The target is the bromodomain of human bromodomain adjacent to zinc finger domain protein 1A.

Target sequence: GGVHELSAFEQLVVELVRHDDSWPFLKLVSKIQVPDYYDIIKKPIALNIIREKVNKCEYKLASEFIDDIELMFSNCFEYNPRNTSEAKAGTRLQAFFHIQAQKL

Starting nanobody, numbered sequentially along the chain: QVQLVESGGGLVQAGGSLRLSCAASGSIDSILSMGWYRQAPGKQRELVAAIRHNGKTKYADSVKGRFTISRGNAKNTVYLQMNSLSVEDTAVYYCAARVLLAPVGGEPGPVKDYWGQGTQVTVSS

In silico complex, binder last:
């Protein structure tokens, strides 16, 4: 995408990071604290990685950017039971993302 | 803070079947997976079968096609159906649960494993 599209991706990532429910998604899950995470989640992703990909202009289409963010949520829901703080945060942040993504 | 209670072990002839049960109590909504491990004399404890909170299963190669892990109607009970048993299946079988602990300091919670007391399975030739 063009310069305007990359600016929109950066603005959206900043708003996700600022959201109160971003805490499970800021960085990759610790293998030390959660040893089996990477056996279960084959395409790990987090907001810091997505932000870096935006900064390096690695997204050619808005759909690629959206897919990485949806993957992040999908990983959360696959790994974490629904009643956990992590999954609840994911549900709320995903709803916020869907609202913000209408601006793309 | 999960307690696990196993049942169903015993003595069985080769070729026979047994069904093991494990009931979990306590903080069961945070259970990531439940499963069965076994330890034969002189050997390391090994995974037999596990089932995750979303229903996905995993089996040791040595038991595939013979053993089936399943979950009861309530989320807190798992079963291991063991068919076509051989003397190599003789071991103490342990129920295990992996639990996601509460978040600390705004970080995702760590995991902890809980274990049952074990139930003996003995397969006679």
């Amino acid at each position: 995408g063009g310069v305007h599209e990359l600016s929109a991706f950066e603005q959206l990532v900043v708003e996700l990071v600022r959201h109160d429910d971003s805490w499970p998604f800021l960085k990759l899950v610790s293998k030390i604290q959660v040893p089996d995470y990477y056996d279960i989640i084959k395409k790990p992703i987090a907001l810091n990685i997505i932000r870096e990909k935006v900064n390096k202009c690695e997204y050619k289409l808005a759909s690629e950017f959206i897919d990485d963010i949806e993957l992040m949520f999908s990983n959360c829901f696959e790994y974490n039971p629904r009643n956990t703080s992590e999954a609840k945060a994911g549900t709320r942040l995903q709803a916020f993302f869907h609202i913000q993504a209408q601006k793309l | 803070q999960v307690q696990l209670v196993e049942s169903g072990g015993g003595l069985v002839q080769a070729g026979g079947s047994l069904r093991l049960s494990c009931a979990a109590s306590g903080s069961i909504d945070s259970i990531l997976s439940m499963g069965w491990y076994r330890q034969a004399p002189g050997k390391q404890r090994e995974l037999v079968a596990a089932i995750r909170h979303n229903g996905k299963t995993k089996y040791a190669d040595s038991v595939k096609g013979r053993f089936t892990i399943s979950r009861g109607n309530a989320k807190n009970t798992v079963y291991l159906q063991m068919n076509s048993l051989s003397v190599e299946d003789t071991a103490v079988y342990y129920c295990a649960a992996r639990v996601l602990l509460a978040p600390v300091g705004g970080e995702p919670g760590p995991v902890k494993d809980y274990w049952g007391q074990g139930t003996q399975v003995t397969v006679s030739s």

All structures and binding outcomes here are computed predictions rather than measurements.

## Design 1

Is P103N+P108W bad news for predicted binding?

No, neither good nor bad. In the binder's CDR3 loop, Pro108 rests against target Trp23 and Glu86. Trp108 instead reaches a pocket lined by target Pro24, Val29, Val34, Tyr37, Tyr79 and Asn80, hydrogen-bonding to the Pro24 backbone. Binder Asn103 keeps proline's contact with target Trp23 but loses Ser85. A gain and a loss may cancel, though neither is tested alone. The starting nanobody remains the baseline.

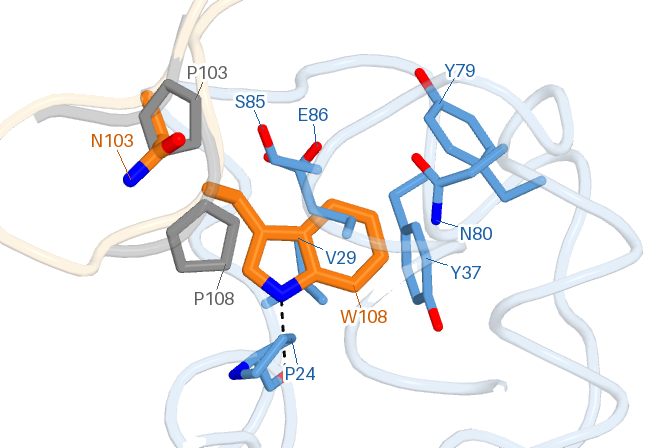
P103N+P108W, with old side chains gray, new ones orange, and target residues including Pro24, Tyr79 and Ser85 blue. Each close-up shows one of several predicted models, with close polar atoms joined by dashes; a bond that most other predictions lack is treated as absent in the text.

## Design 2

Evaluate D29N+P108E+P110Y: is the predicted binder better, worse or equivalent?

Far worse, and the baseline stays. No reliable bound arrangement emerges. Binder Asp29 and Pro110 only graze the target in the baseline, so suspicion falls on Glu108, which could bring a negative charge near target Glu86 and a largely nonpolar pocket.

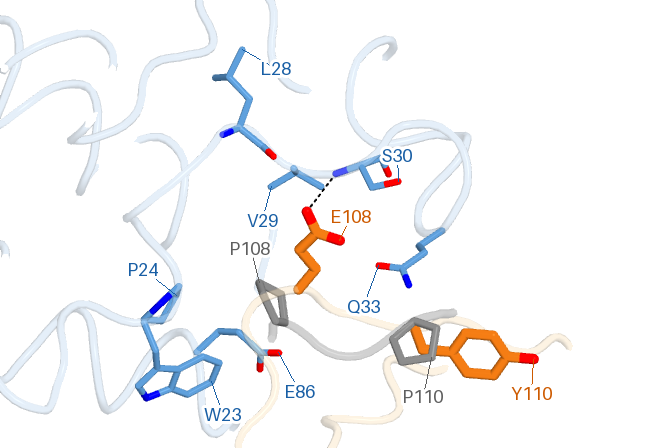
P108E+P110Y near target Trp23, Pro24, Gln33 and Glu86.

## Design 3

Is the S33E+L100K+E107I variant expected to hold onto the target as well as before?

No, it is predicted to hold on less well, and is dropped. Binder Lys100 adds a salt bridge to target Glu86, but Ile107 gives up one to target Lys27, and Glu33 in CDR1 sits near the like-charged target Asp36. In CDR2, Arg52 gains a bridge to Asp36 while Lys56 loses its bridge to target Glu78. No single substitution can be blamed.

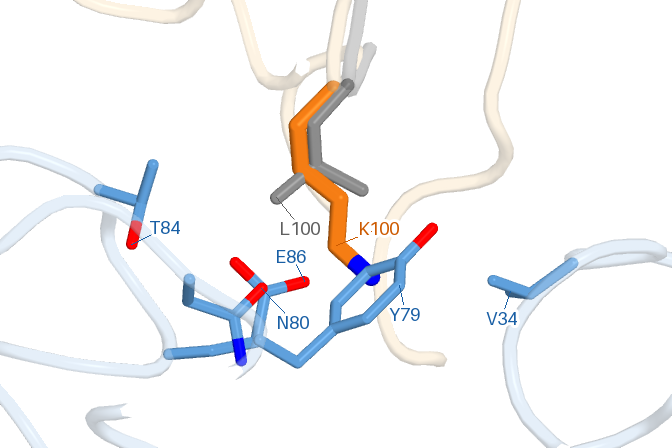
L100K beside target Asn80, Thr84 and Glu86.

## Design 4

Does R52S+L100Y reduce the binder's predicted affinity?

Yes, predicted affinity falls sharply, and the baseline stands. The nanobody can no longer be placed with confidence. At binder position 52, serine is probably too short to replace arginine against target Ile40, and cannot form its salt bridge to target Glu78. Binder Tyr100 may also crowd the spot where leucine meets target Thr84.

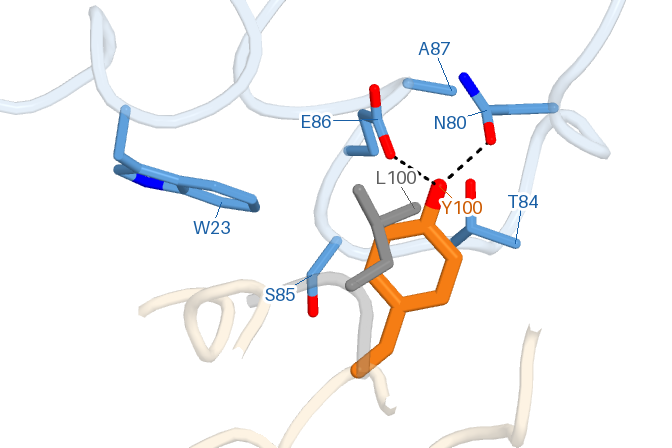
L100Y near target Asn80, Thr84 and Glu86, with the old binder overlaid on the new pose.

## Design 5

Is S30G+P108Y+D113T bad news for modelled binding?

No, it's good news, and all three substitutions enter the baseline. Binder Tyr108 trades proline's contact with target Trp23 for Pro24, Val29, Val34 and Asn80, keeps Glu86, and hydrogen-bonds to Asn80. A ring with a polar tip suits this greasy pocket and its asparagine. It is the likeliest contributor, since binder position 30 stays marginal and 113 has no lasting contact, though binder Asp29 also settles against target Asn83.

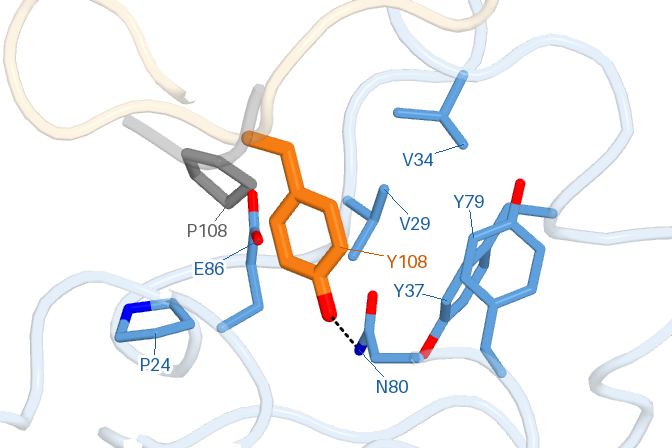
P108Y among target Pro24, Val29, Val34 and Asn80.

## Design 6

Evaluate E107D+P110Q: better, worse or equivalent in predicted binding?

Equivalent, so neither is kept. Binder Glu107 only skims the target in this baseline, as does Asp107. Binder Gln110 lies more firmly against target Gln33 than proline does. Elsewhere, binder Asp29 gains hydrogen bonds to target Asn83, while binder Lys75 nears the like-charged target Arg82. These peripheral changes seem to add up to little.

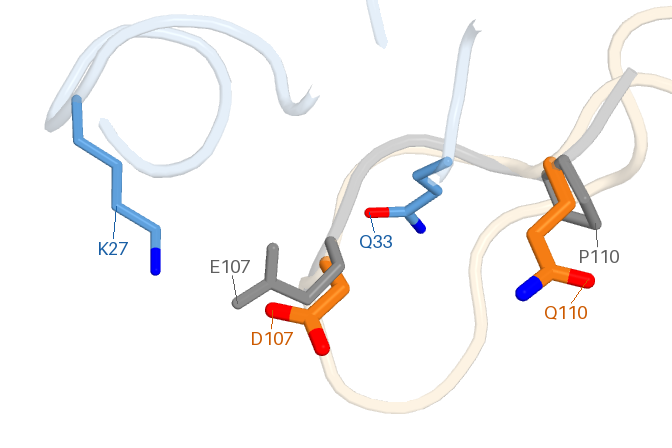
E107D+P110Q with target Lys27 and Gln33.

## Design 7

Does the H53F+P103G+Y108P+V111Y variant hold on as well as the baseline in the prediction?

No, its predicted hold is far weaker, with no dependable placement, and it is discarded. Binder Phe53 cannot reproduce histidine's side-chain hydrogen bonding to the backbone of target Glu78 and Tyr79. Binder Gly103 lacks the ring that meets target Trp23 and Ser85, and Y108P removes the pocket-filling tyrosine. Any of these could mask the effect of V111Y beside target Val34.

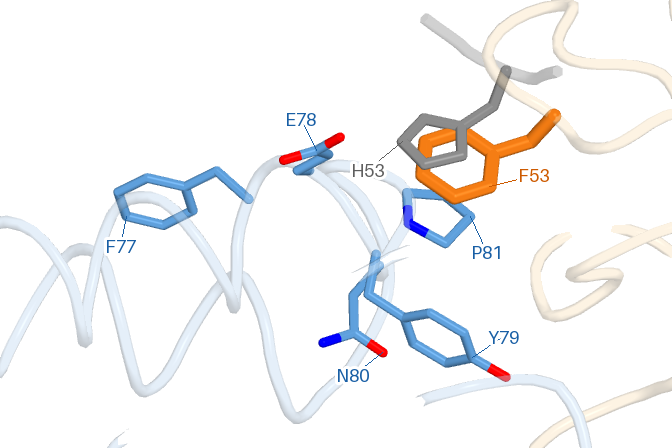
H53F next to target Glu78, Tyr79, Asn80 and Pro81.

## Design 8

Does R98K+L100K+E107G+V111Y reduce computed affinity?

No, computed affinity rises, and these CDR3 substitutions all join the baseline. Where binder Val111 meets only target Val34, Tyr111 spreads across Val34, Pro35 and Asp36 and hydrogen-bonds to the Asp36 backbone. Binder Lys100 retains leucine's contact with target Thr84, adding a salt bridge to Glu86 and a hydrogen bond to Asn80. Binder Lys98 preserves the bridge to target Asp36, and position 107 remains peripheral. Tyr111 and Lys100 plausibly share the credit.

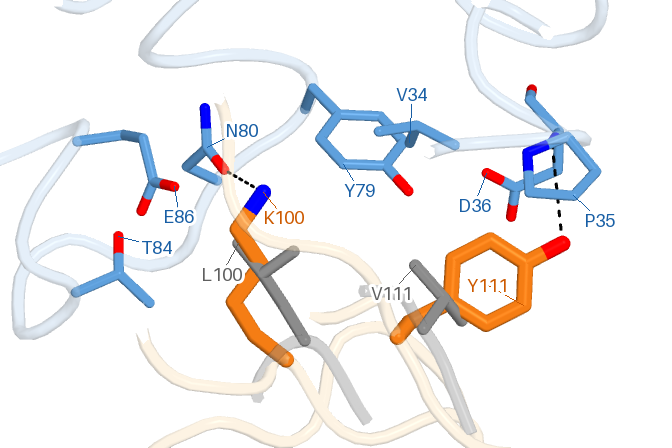
L100K+V111Y with target Val34, Pro35, Asp36, Asn80 and Glu86.

## Design 9

Is L32M+K56Y+G107Y+G109K bad news for expected binding?

Yes, very bad news, so the baseline is unchanged. Binder Met32 keeps leucine's contacts with target Tyr79 and Pro81, and binder Tyr107 adds little. Binder Lys109 gains bonds to target Ser85 and Glu86, though binder Asp29 now sits near that same glutamate. Meanwhile, target Glu78 loses its salt bridges to binder positions 52 and 56 and its hydrogen bond to binder Asn54, which may outweigh the gains.

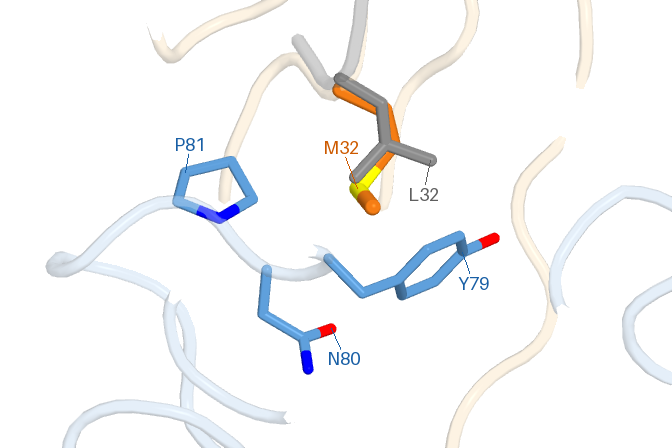
L32M beside target Tyr79, Asn80 and Pro81.

## Design 10

Evaluate I28T+Y108P+Y111V: is the modelled binder better, worse or equivalent?

Far worse, and nothing carries forward. Binder Pro108 and Val111 merely brush the target, giving up the tyrosines' broad contacts and their hydrogen bonds to target Asn80 and Asp36. Binder Lys100 also loses its bond to Asn80. Binder position 28 makes no stable contact either way, so the missing rings are the probable cause.

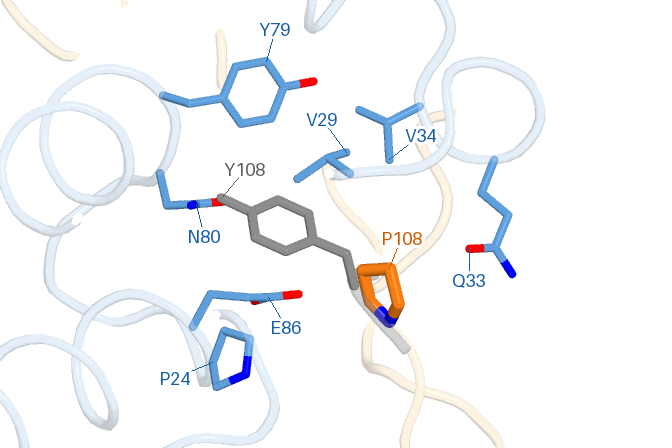
Y108P amid target Pro24, Val29, Tyr79 and Asn80.

## Design 11

Is the I28T+M34R variant predicted to grip the target as well as before?

Yes, about as well, and the baseline stays. Neither CDR1 position engages the target steadily, before or after. Binder Asp29 gains contact with target Asn83, and binder Lys56 leans against target Glu78, without evident benefit.

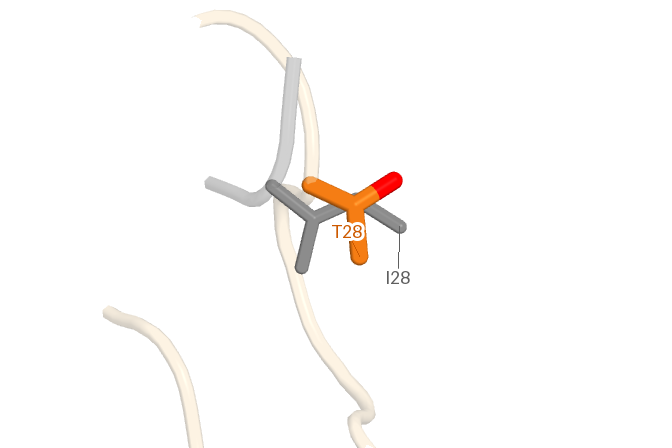
I28T, with no target residue near enough to draw.

## Design 12

Does S33E+M34R lower the binder's expected affinity?

No, expected affinity increases, and both substitutions enter the baseline. The contacts do not explain why. Binder Arg34, like methionine, has no stable target partner, and Glu33 replaces an uninvolved serine with a negative charge near target Asp36. Binder Arg52 swaps its salt bridge to target Glu78 for a hydrogen bond to the target Tyr79 backbone, and binder Asn54 loses its bond to Glu78.

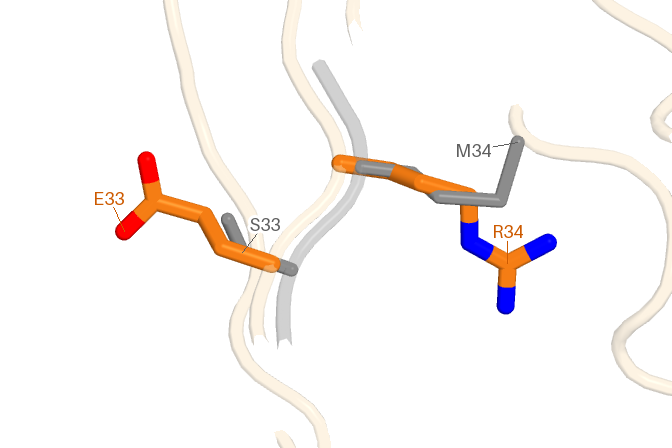
S33E+M34R, with no target residue close enough to appear.

## Design 13

Is N54K+K98H+K100Y+P110T bad news for computed binding?

Yes, very bad news: no trustworthy complex emerges, and the baseline stands. Binder positions 54 and 110 make only glancing contacts beforehand, whereas Lys98 and Lys100 pair with target Asp36 and Glu86. Mostly neutral histidine and uncharged tyrosine probably cannot replace those salt bridges.

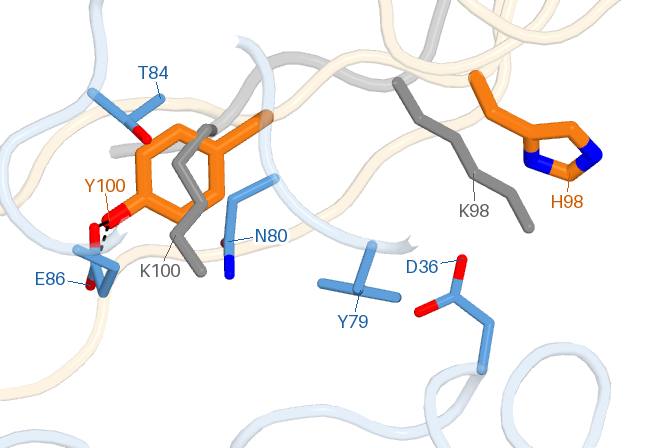
K98H+K100Y near target Asp36, Asn80, Thr84 and Glu86.

## Design 14

Does the K98R+Y111V variant keep its modelled hold on the target?

No, its modelled hold is far weaker, and it is set aside. Binder Arg98 still bridges to target Asp36, but binder Val111 loses tyrosine's contacts along target Val34, Pro35 and Asp36, including the backbone hydrogen bond. Binder Arg52 and Lys100 lose hydrogen bonds too. As in design 10, losing Tyr111 looks costly, although it is not changed alone.

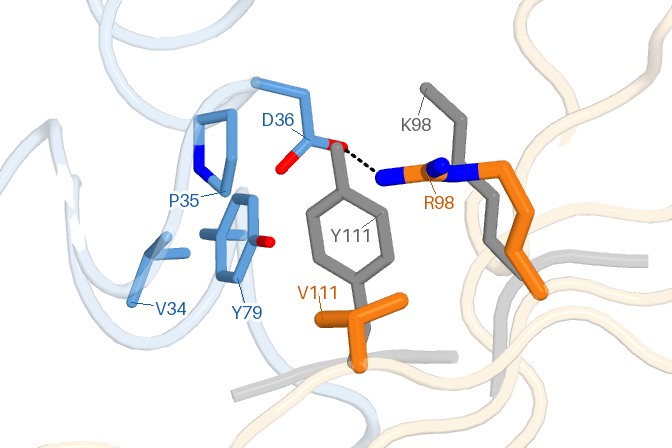
K98R+Y111V with target Val34, Pro35, Asp36 and Tyr79.

## What the predictions favor

Design 12 is the best overall and is predicted to bind far better than the start, with a confidently modelled interface. It carries S30G+S33E+M34R+R98K+L100K+E107G+P108Y+V111Y+D113T.

Final sequence: QVQLVESGGGLVQAGGSLRLSCAASGSIDGILERGWYRQAPGKQRELVAAIRHNGKTKYADSVKGRFTISRGNAKNTVYLQMNSLSVEDTAVYYCAAKVKLAPVGGGYGPYKTYWGQGTQVTVSS

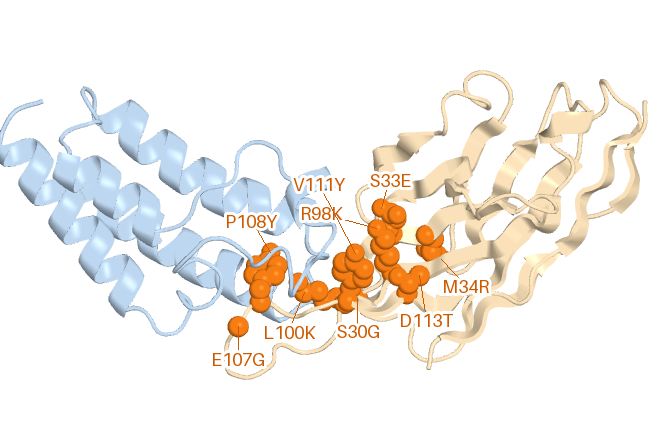
The whole final complex, with the target pale blue, the binder pale orange, and side chains that differ from the start as orange spheres.

Because substitutions come in groups, each position's role is an inference. The predictions favor two tyrosines in the binder's CDR3: Tyr108 filling the nonpolar pocket and bonding to target Asn80, and Tyr111 lying along target Val34 to Asp36. They also favor positive side chains facing the target's acids, with binder Lys98 at Asp36, Lys100 at Glu86 and Lys56 at Glu78.

Around these, the binder keeps nonpolar Leu32 against target Tyr79 and Pro81, hydrogen-bond donors Arg52 and His53 at the target backbone around Tyr79, and compact Pro103 against target Trp23 and Ser85. Binder Glu33 and Arg34 are favored together for unclear reasons, while positions 107 and 110 appear more tolerant.

The predictions disfavor designs that shrink either tyrosine, put an acid at binder position 108 or a tyrosine at 100, or strip CDR2 of its polar contacts. A new salt bridge elsewhere does not necessarily repay such losses.